Researcher: The target is a bacterial carbon monoxide dehydrogenase: MITIENYLTTEKDVESVWKFFNDVAAIAGCVPTCRSFQKIDENTVSCDLRLKLGLIPLDSKAVVSITERKNDRYLEARGETEPGEVTKKFGKVVTESKTKLHIILELEEINPTKTRIHFKINANAVGQMKRIYESIIGGQRAKLESQFVANVGKVMGAPIVIEGLPQVA

The starting design is a 71-residue minibinder: GEEEEFEKLANELLDKIADAAEKGIKAAFDVAKDFLEKVEKKNPEIYQGLKYVAAPAFFLYSLLFGSDENQ

Computed backbone of the complex, before any changes:
Amino acid sequence: MITIENYLTTEKDVESVWKFFNDVAAIAGCVPTCRSFQKIDENTVSCDLRLKLGLIPLDSKAVVSITERKNDRYLEARGETEPGEVTKKFGKVVTESKTKLHIILELEEINPTKTRIHFKINANAVGQMKRIYESIIGGQRAKLESQFVANVGKVMGAPIVIEGLPQVA
Amino acid sequence: GEEEEFEKLANELLDKIADAAEKGIKAAFDVAKDFLEKVEKKNPEIYQGLKYVAAPAFFLYSLLFGSDENQ
Repeated sequence: MITIENYLTTEKDVESVWKFFNDVAAIAGCVPTCRSFQKIDENTVSCDLRLKLGLIPLDSKAVVSITERKNDRYLEARGETEPGEVTKKFGKVVTESKTKLHIILELEEINPTKTRIHFKINANAVGQMKRIYESIIGGQRAKLESQFVANVGKVMGAPIVIEGLPQVA
Repeated sequence: GEEEEFEKLANELLDKIADAAEKGIKAAFDVAKDFLEKVEKKNPEIYQGLKYVAAPAFFLYSLLFGSDENQ
């Protein structure tokens, strides 16, 4: 299991931050490879993803569902990436390439205009996919987290500062 | 059969990506691109399937890296 976790702060009231993260469409907009999405219901979004390797498009689909909301401060979601529609001929191998996501978000009001965000993303993958994720994340965690946080701040419309786990005391 | 060949190539592709990723994400991109291009020339149908094996390998990267790859 690969875990991406941090504590963040933003100069925005907690209600506005909650509305942003509670909106599955807004969250889909934070994923740069999500070129389109379909809102299935208030809890579930299906995203069509494309990452280009030069001229080669790598297409897949991700389906993410919010499974729990508490007190307008806590959100839990689960999802997985799926192969595209054309891959059923090779089903077994493609199924083993899936990634399962478990997402936890907690908000804390620091003051009326400032919010702390605790996020944790657990990605569960098997076989070589697990090795790939460990290599990518293990070597570049801080840089990748900074880029993700910057993208969320851009979409939300407010800068986000990384507090860090224990180092920022 | 063809299903066994696909599984062999898919595993080989993922092993090569994993090994390259230890050197950096660009090395992983280059290895994946080169592997897929070679398979496309020999077996376009397996190539189409392998793209869907490679796509999730970079999913977490695309969540964290930003928009440069798709804009």

Where do they meet?

Modeller: Every structure and binding outcome here is a prediction from modelled complexes, not a measurement. The binder's third helix lies in a greasy groove lined by target Leu49, Leu51, Leu58, Leu101, Tyr133, Ile137 and Leu144, with polar Thr81 and Ser97 alongside. Its first helix runs past target Phe90, Gln128 and Ile132, and its second covers target Leu53 and Ile56.

Researcher: The first trial edits the binder with p.Ala18Leu and p.Leu36Arg. Ala18 rests against target Arg131 and Ile132, and Leu36 against target Ile56. What happens?

Modeller: The pair is predicted to bind far worse, with no reliable placement on the target. Leucine may crowd a tight spot, or arginine may suit Ile56 poorly. The starting sequence remains the working design.

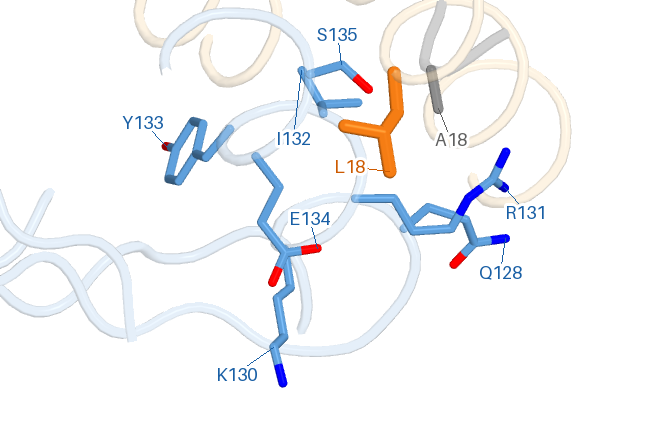
The p.Ala18Leu edit, overlaid on the earlier pose near target Arg131 and Ile132, with the old side chain gray, the new one orange and target residues blue. Each close-up shows one of several predicted models, with close polar atoms joined by dashes; the text goes by what most predictions agree on, which may be fewer bonds.

Researcher: What about p.Glu3Gln with p.Phe6Asn? Glu3 grazes target Lys89, while Phe6 lies against target Phe90, Val93 and Val94.

Modeller: Predicted binding is about the same, so neither is kept. Asn6 retains only Phe90, and binder Glu2 loses its salt bridge to Lys89. Binder Glu7 and Ala10 gain contacts on this patch, which may compensate.

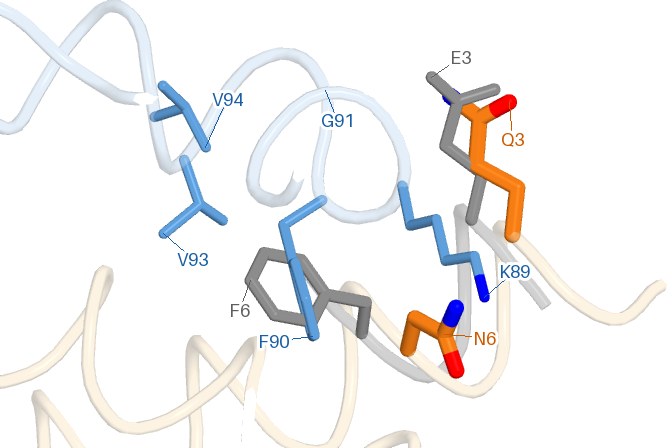
The p.Phe6Asn and p.Glu3Gln edits beside target Lys89, Phe90 and Val93.

Researcher: And p.Tyr47Phe with p.Ser67Ala? Tyr47 only brushes target Ile56, and Ser67 target Pro32.

Modeller: The variant ranks about level and is set aside. Phe47 sits more firmly on Ile56, while Ala67 stays marginal. Neither lost hydroxyl seems important.

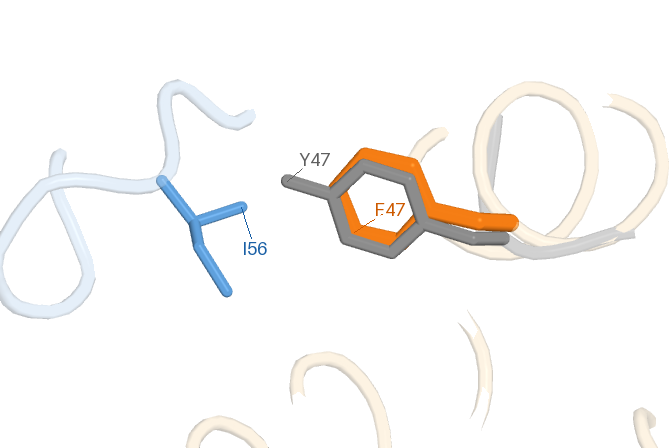
The p.Tyr47Phe edit beside target Ile56.

Researcher: Next come p.Asn11Gln and p.Ile17Ser. Asn11 has a backbone hydrogen bond with target Gln128, and Ile17 leans on target Ile132.

Modeller: These are expected to reduce affinity sharply, and are dropped. The binding position becomes uncertain. Serine may leave Ile132 poorly covered, though the longer glutamine could also disturb the hydrogen bond.

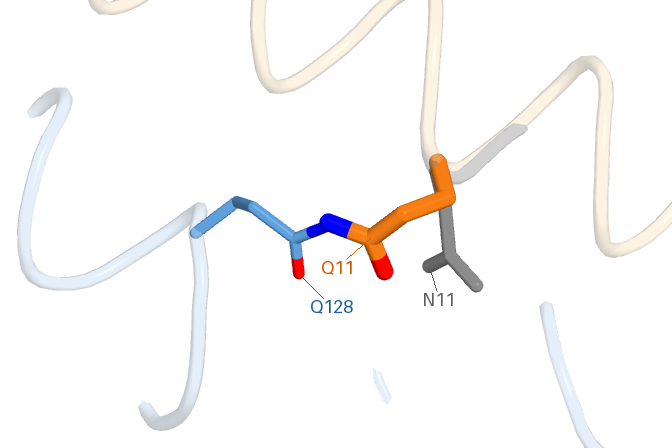
The p.Asn11Gln edit, overlaid on the earlier pose near target Gln128.

Researcher: How do p.Phe58Tyr and p.Ser62Phe fare? Phe58 contacts target Leu51 and Leu58, and Ser62 target Thr33.

Modeller: They rank far lower, with no dependable pose, and are discarded. A hydroxyl among leucines may lack a partner, and a ring may not fit where serine does.

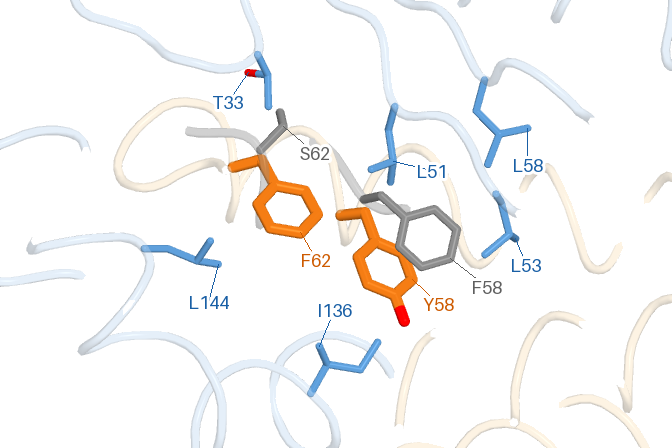
The p.Ser62Phe and p.Phe58Tyr edits with target Thr33, Leu51 and Leu58.

Researcher: Take p.Tyr52Phe alone. Tyr52 lies against target Asp59, Pro83, Gly84 and Val86.

Modeller: Affinity is expected to stay much the same, and tyrosine stays. Phe52 touches target Gly84 and Val94, while binder Phe65 picks up target Phe148. The hydroxyl appears dispensable in this setting.

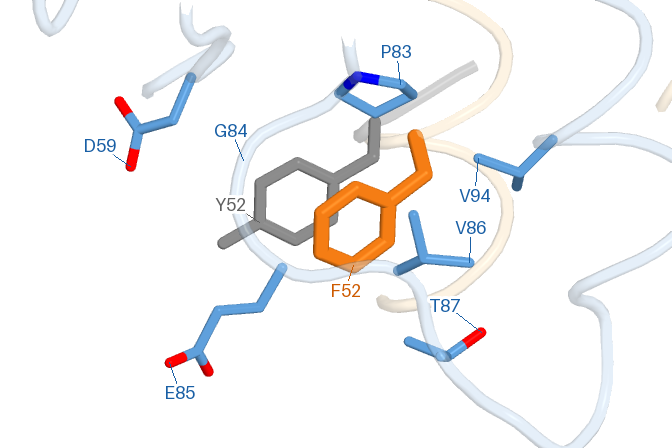
The p.Tyr52Phe edit near target Asp59, Gly84 and Val94.

Researcher: What of p.Phe58Leu with p.Leu64Ser? Phe58 covers target Leu51 and Leu58, and Leu64 meets target Leu144.

Modeller: This trial is predicted to diminish binding greatly, and is not kept. No convincing complex emerges. Both edits remove hydrophobic bulk, plausibly leaving the groove underfilled.

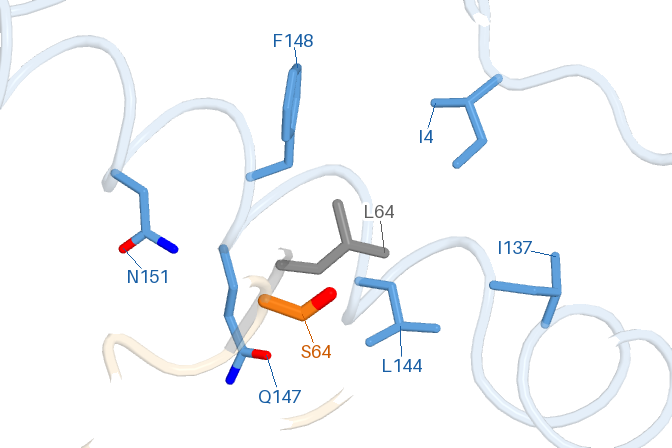
The p.Leu64Ser edit near target Ile137, Leu144 and Phe148.

Researcher: Now p.Phe29Arg and p.Phe59Leu. Phe29 rests on target Leu53, and Phe59 nestles among target Leu49, Ala62, Thr81 and Leu101.

Modeller: They are expected to hurt badly, so both phenylalanines stay. The binder has no trustworthy pose. Charge beside Leu53 or a smaller occupant of the Phe59 pocket could each be responsible.

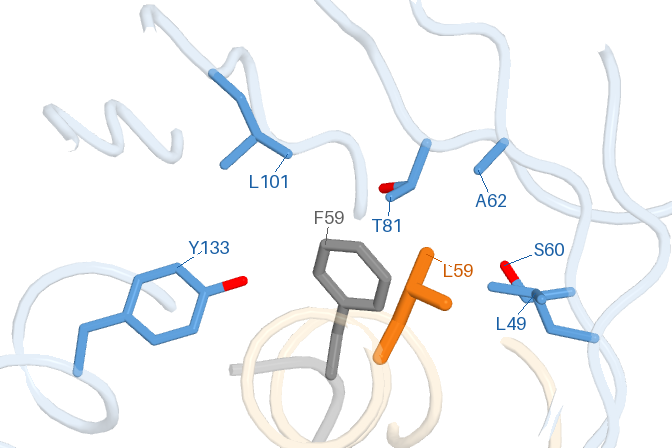
The p.Phe59Leu edit among target Leu49, Ala62, Thr81 and Leu101.

Researcher: Then p.Phe6Met with p.Lys51Phe? Phe6 contacts target Phe90, Val93 and Val94, and Lys51 lies along target Ile56 and Leu58.

Modeller: The variant ranks much lower and is dropped, its placement unresolved. Position 6 tolerates asparagine in the earlier pairing, so suspicion leans toward a rigid ring replacing flexible lysine, although that edit is not isolated.

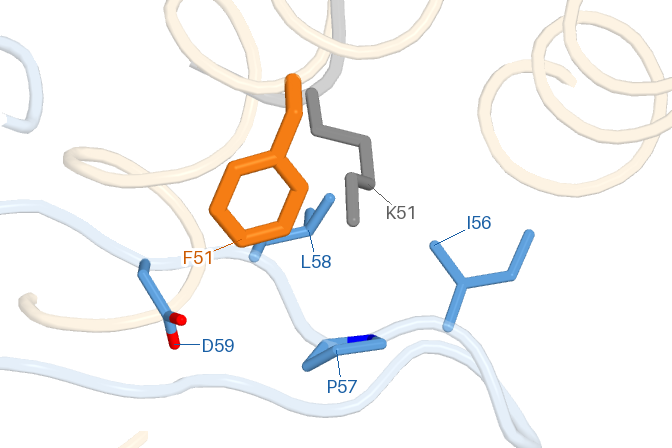
The p.Lys51Phe edit, overlaid on the earlier pose near target Ile56 and Leu58.

Researcher: Consider p.Glu22Lys and p.Ala55Tyr. Glu22 skims target Ser135, and Ala55 sits against target Leu58.

Modeller: The pair is predicted to bind worse and is left behind. Lys22 remains peripheral. Tyr55 reaches target Leu49, Leu51 and Ser60 as well as Leu58, but binder Lys33 loses target Gly54. The ring may be wedging the partners apart despite its extra contacts.

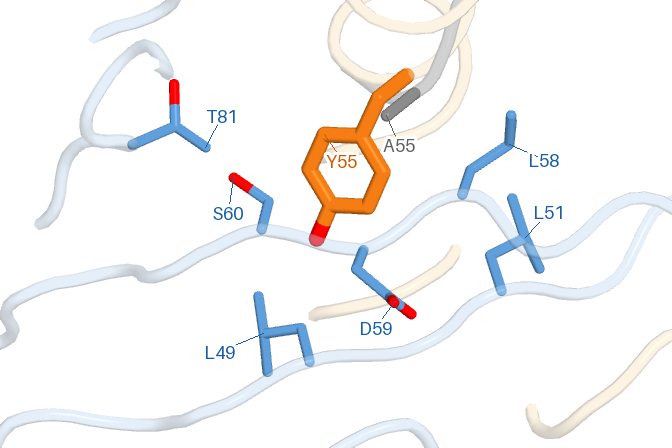
The p.Ala55Tyr edit among target Leu49, Leu51, Leu58 and Ser60.

Researcher: What does p.Pro56Gln do? Pro56 touches target Ser97 and Met129, and has a backbone hydrogen bond to target Tyr133.

Modeller: It is expected to enhance affinity, and joins the working design. Gln56 keeps the Tyr133 bond and hydrogen-bonds to target Thr81 and to both the side chain and backbone of target Thr99. Binder Tyr52 also bonds to Thr81. The amide probably satisfies polar groups that proline cannot, and removing proline may ease the helix.

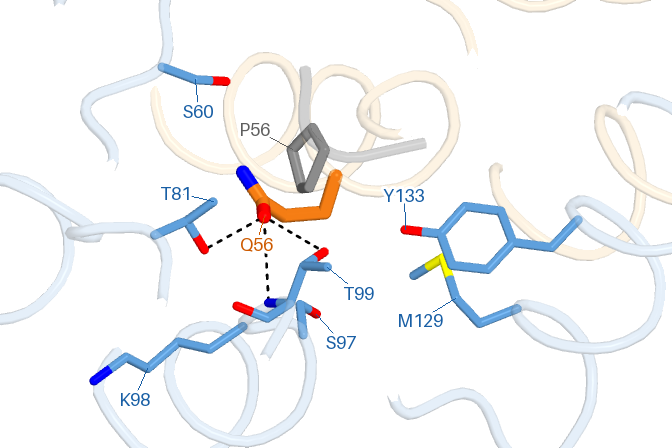
The p.Pro56Gln edit near target Thr81, Ser97, Thr99 and Tyr133.

Researcher: On that background, how about p.Glu37Arg and p.Phe58Asp? Glu37 grazes target Ile56, and Phe58 now contacts target Leu51 and Ile136.

Modeller: They are predicted to diminish binding severely, leaving no credible pose, and are discarded. Burying a carboxylate among hydrophobic residues is the likelier cause, though the arginine cannot be cleared.

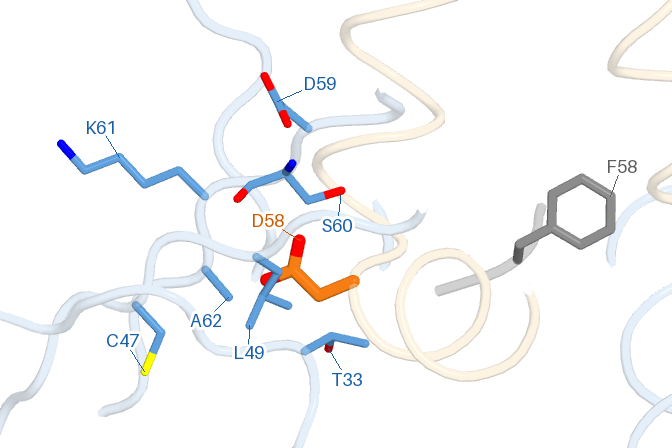
The p.Phe58Asp edit, overlaid on the earlier pose, with target Thr33, Leu49 and Asp59.

Researcher: And p.Leu63Ala with p.Leu64Gln? Leu63 meets target Val31, and Leu64 target Leu144 and Phe148.

Modeller: This variant ranks far lower, so the leucines stay. The model cannot settle on a complex. Shrinking one and making the other polar probably weakens the hydrophobic anchor at this end of the helix.

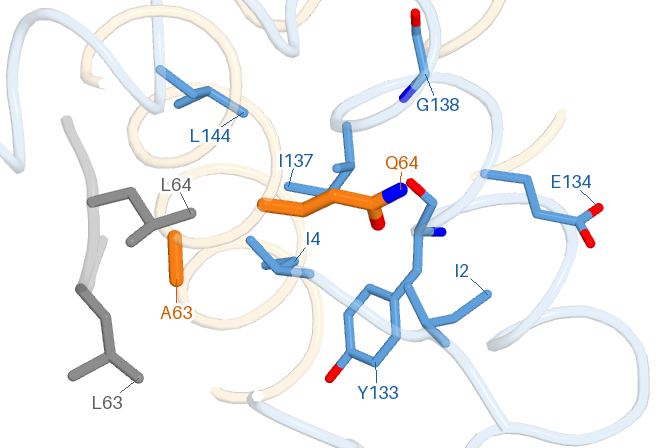
The p.Leu64Gln and p.Leu63Ala edits, overlaid on the earlier pose, with target Ile4, Ile137 and Leu144.

Researcher: Next are p.Ile17Phe and p.Ala55Met. Ile17 lies on target Ile132, and Ala55 on target Leu58.

Modeller: They are expected to reduce affinity and are not kept. Phe17 adds target Ile136, which binder Phe58 loses, and Met55 reaches the same residues as Tyr55. Both trials enlarging position 55 rank lower, suggesting limited room, though each includes another edit.

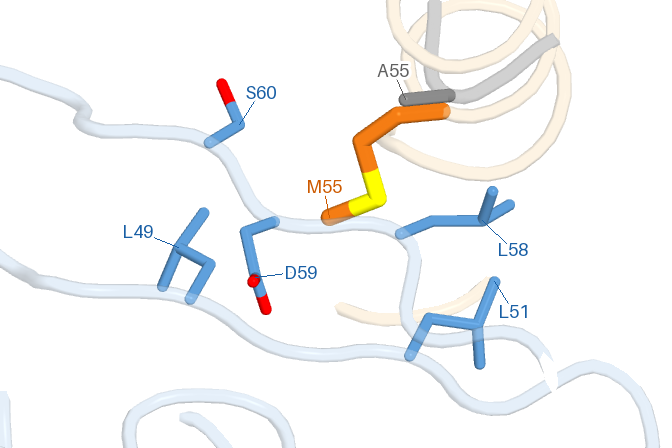
The p.Ala55Met edit among target Leu49, Leu51, Leu58 and Ser60.

Researcher: What about p.Tyr52Lys with p.Ser67Asp? Tyr52 now hydrogen-bonds to target Thr81 and touches target Glu82, Pro83 and Val94. Ser67 has no lasting target contact.

Modeller: The pair is predicted to boost binding, and both enter the working design. Lys52 bonds to the backbone of target Asp59 and leans on target Val86, while Asp67 brushes target Gln147. Binder Gln56 loses its Thr99 bonds, but binder Leu63, Leu64 and Phe65 gain target Leu49, Ile121 and Ile4 respectively. The helix may seat better, though neither edit alone can be credited.

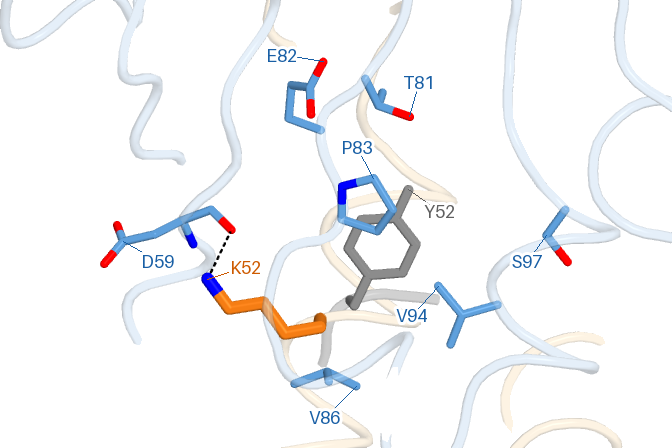
The p.Tyr52Lys edit near target Asp59, Thr81 and Val86.

Researcher: Then p.Gly49Leu and p.Leu63Met? Gly49 makes no consistent target contact, and Leu63 touches target Val31 and Leu49.

Modeller: Together they are expected to help, and both are carried forward. The binder's new Leu49 covers target Val86 and Phe90. Met63 keeps the old contacts and extends to target Ala62 and Leu101. Either could contribute by filling hydrophobic space, and replacing glycine may also steady the helix.

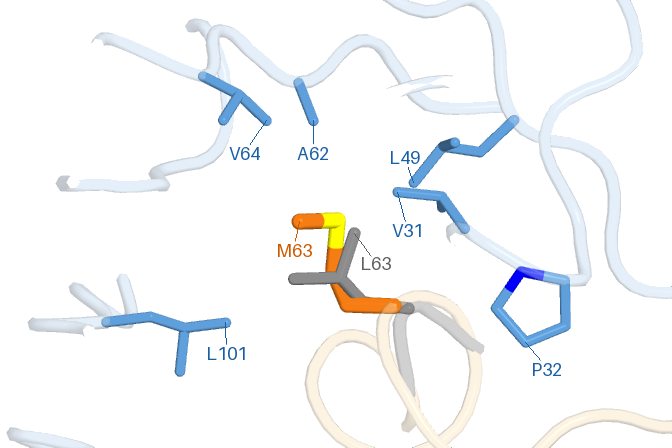
The p.Leu63Met edit among target Val31, Leu49, Ala62 and Leu101.

Researcher: How does p.Phe29Trp do alone? Phe29 now spans target Leu51 and Leu53.

Modeller: It is predicted to bind worse, so phenylalanine stays. Trp29 keeps Leu53 but loses Leu51, suggesting that the larger ring fits less well against this pair.

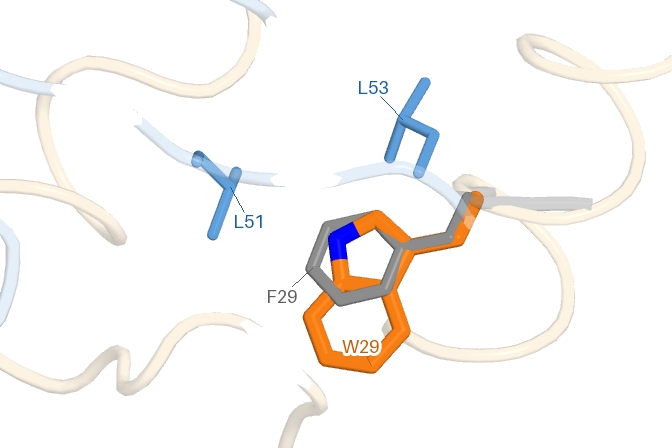
The p.Phe29Trp edit beside target Leu51 and Leu53.

Researcher: And p.Gln56Phe with p.Asp68Gly? Gln56 hydrogen-bonds to target Thr81, touches target Ser97 and keeps the backbone bond to target Tyr133. Asp68 has no stable target contact.

Modeller: The variant ranks far lower and is dropped. Phe56 contacts target Thr81, Glu82, Pro83, Ser97 and Met129, but both hydrogen bonds vanish, as do those from binder Asn11 and Asp15 to target Gln128. Gly68 stays off the target. A bulky ring in this polar spot probably shifts the binder, though glycine's effect is not separated.

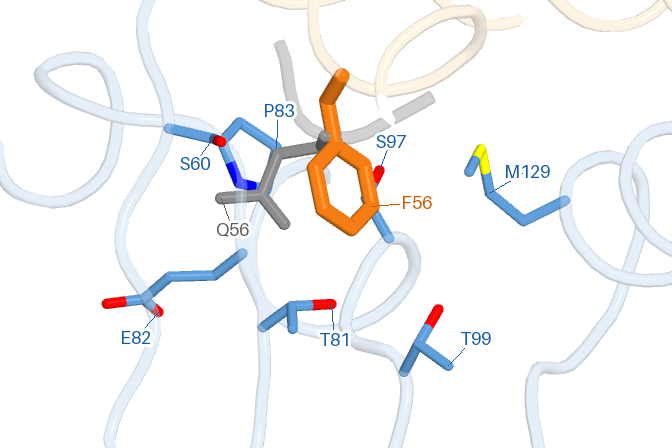
The p.Gln56Phe edit near target Thr81, Pro83, Ser97 and Met129.

Researcher: Which design comes out best overall?

Modeller: The one carrying p.Gly49Leu, p.Tyr52Lys, p.Pro56Gln, p.Leu63Met and p.Ser67Asp. It is predicted to bind far better than the start, with a confidently modelled interface.

Its sequence is: GEEEEFEKLANELLDKIADAAEKGIKAAFDVAKDFLEKVEKKNPEIYQLLKKVAAQAFFLYSMLFGDDENQ

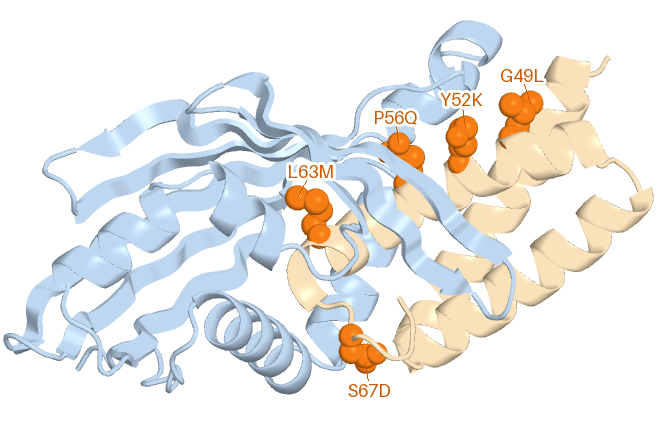
The whole final complex, with the target pale blue, the binder pale orange and side chains that differ from the start as orange spheres.

Researcher: So what does this target want from a binder?

Modeller: The predictions favor a third helix that fills the groove with hydrophobic side chains: Phe58 against target Leu51 and Leu58, Phe59 and Met63 near target Leu49 and Ala62, Leu60 by target Tyr133, and Leu64 and Phe65 around target Phe148. Within that stretch they favor glutamine at binder position 56, hydrogen-bonding to target Thr81, which is the only gain traced to a single edit.

On the flanks, they favor binder Leu49 and Lys52 over target Val86, Phe29 across target Leu51 and Leu53, and Ile17 and Ala18 against target Ile132. Binder positions 6, 47 and 67 look more forgiving.

They disfavor tryptophan at binder position 29 and, on evidence from paired edits, bulk at 18, 55 or 62, an aromatic ring at 51 or 56, and smaller or more polar replacements at 58, 59, 63 and 64. Matching the available space and polarity appears to matter more than simply adding contacts.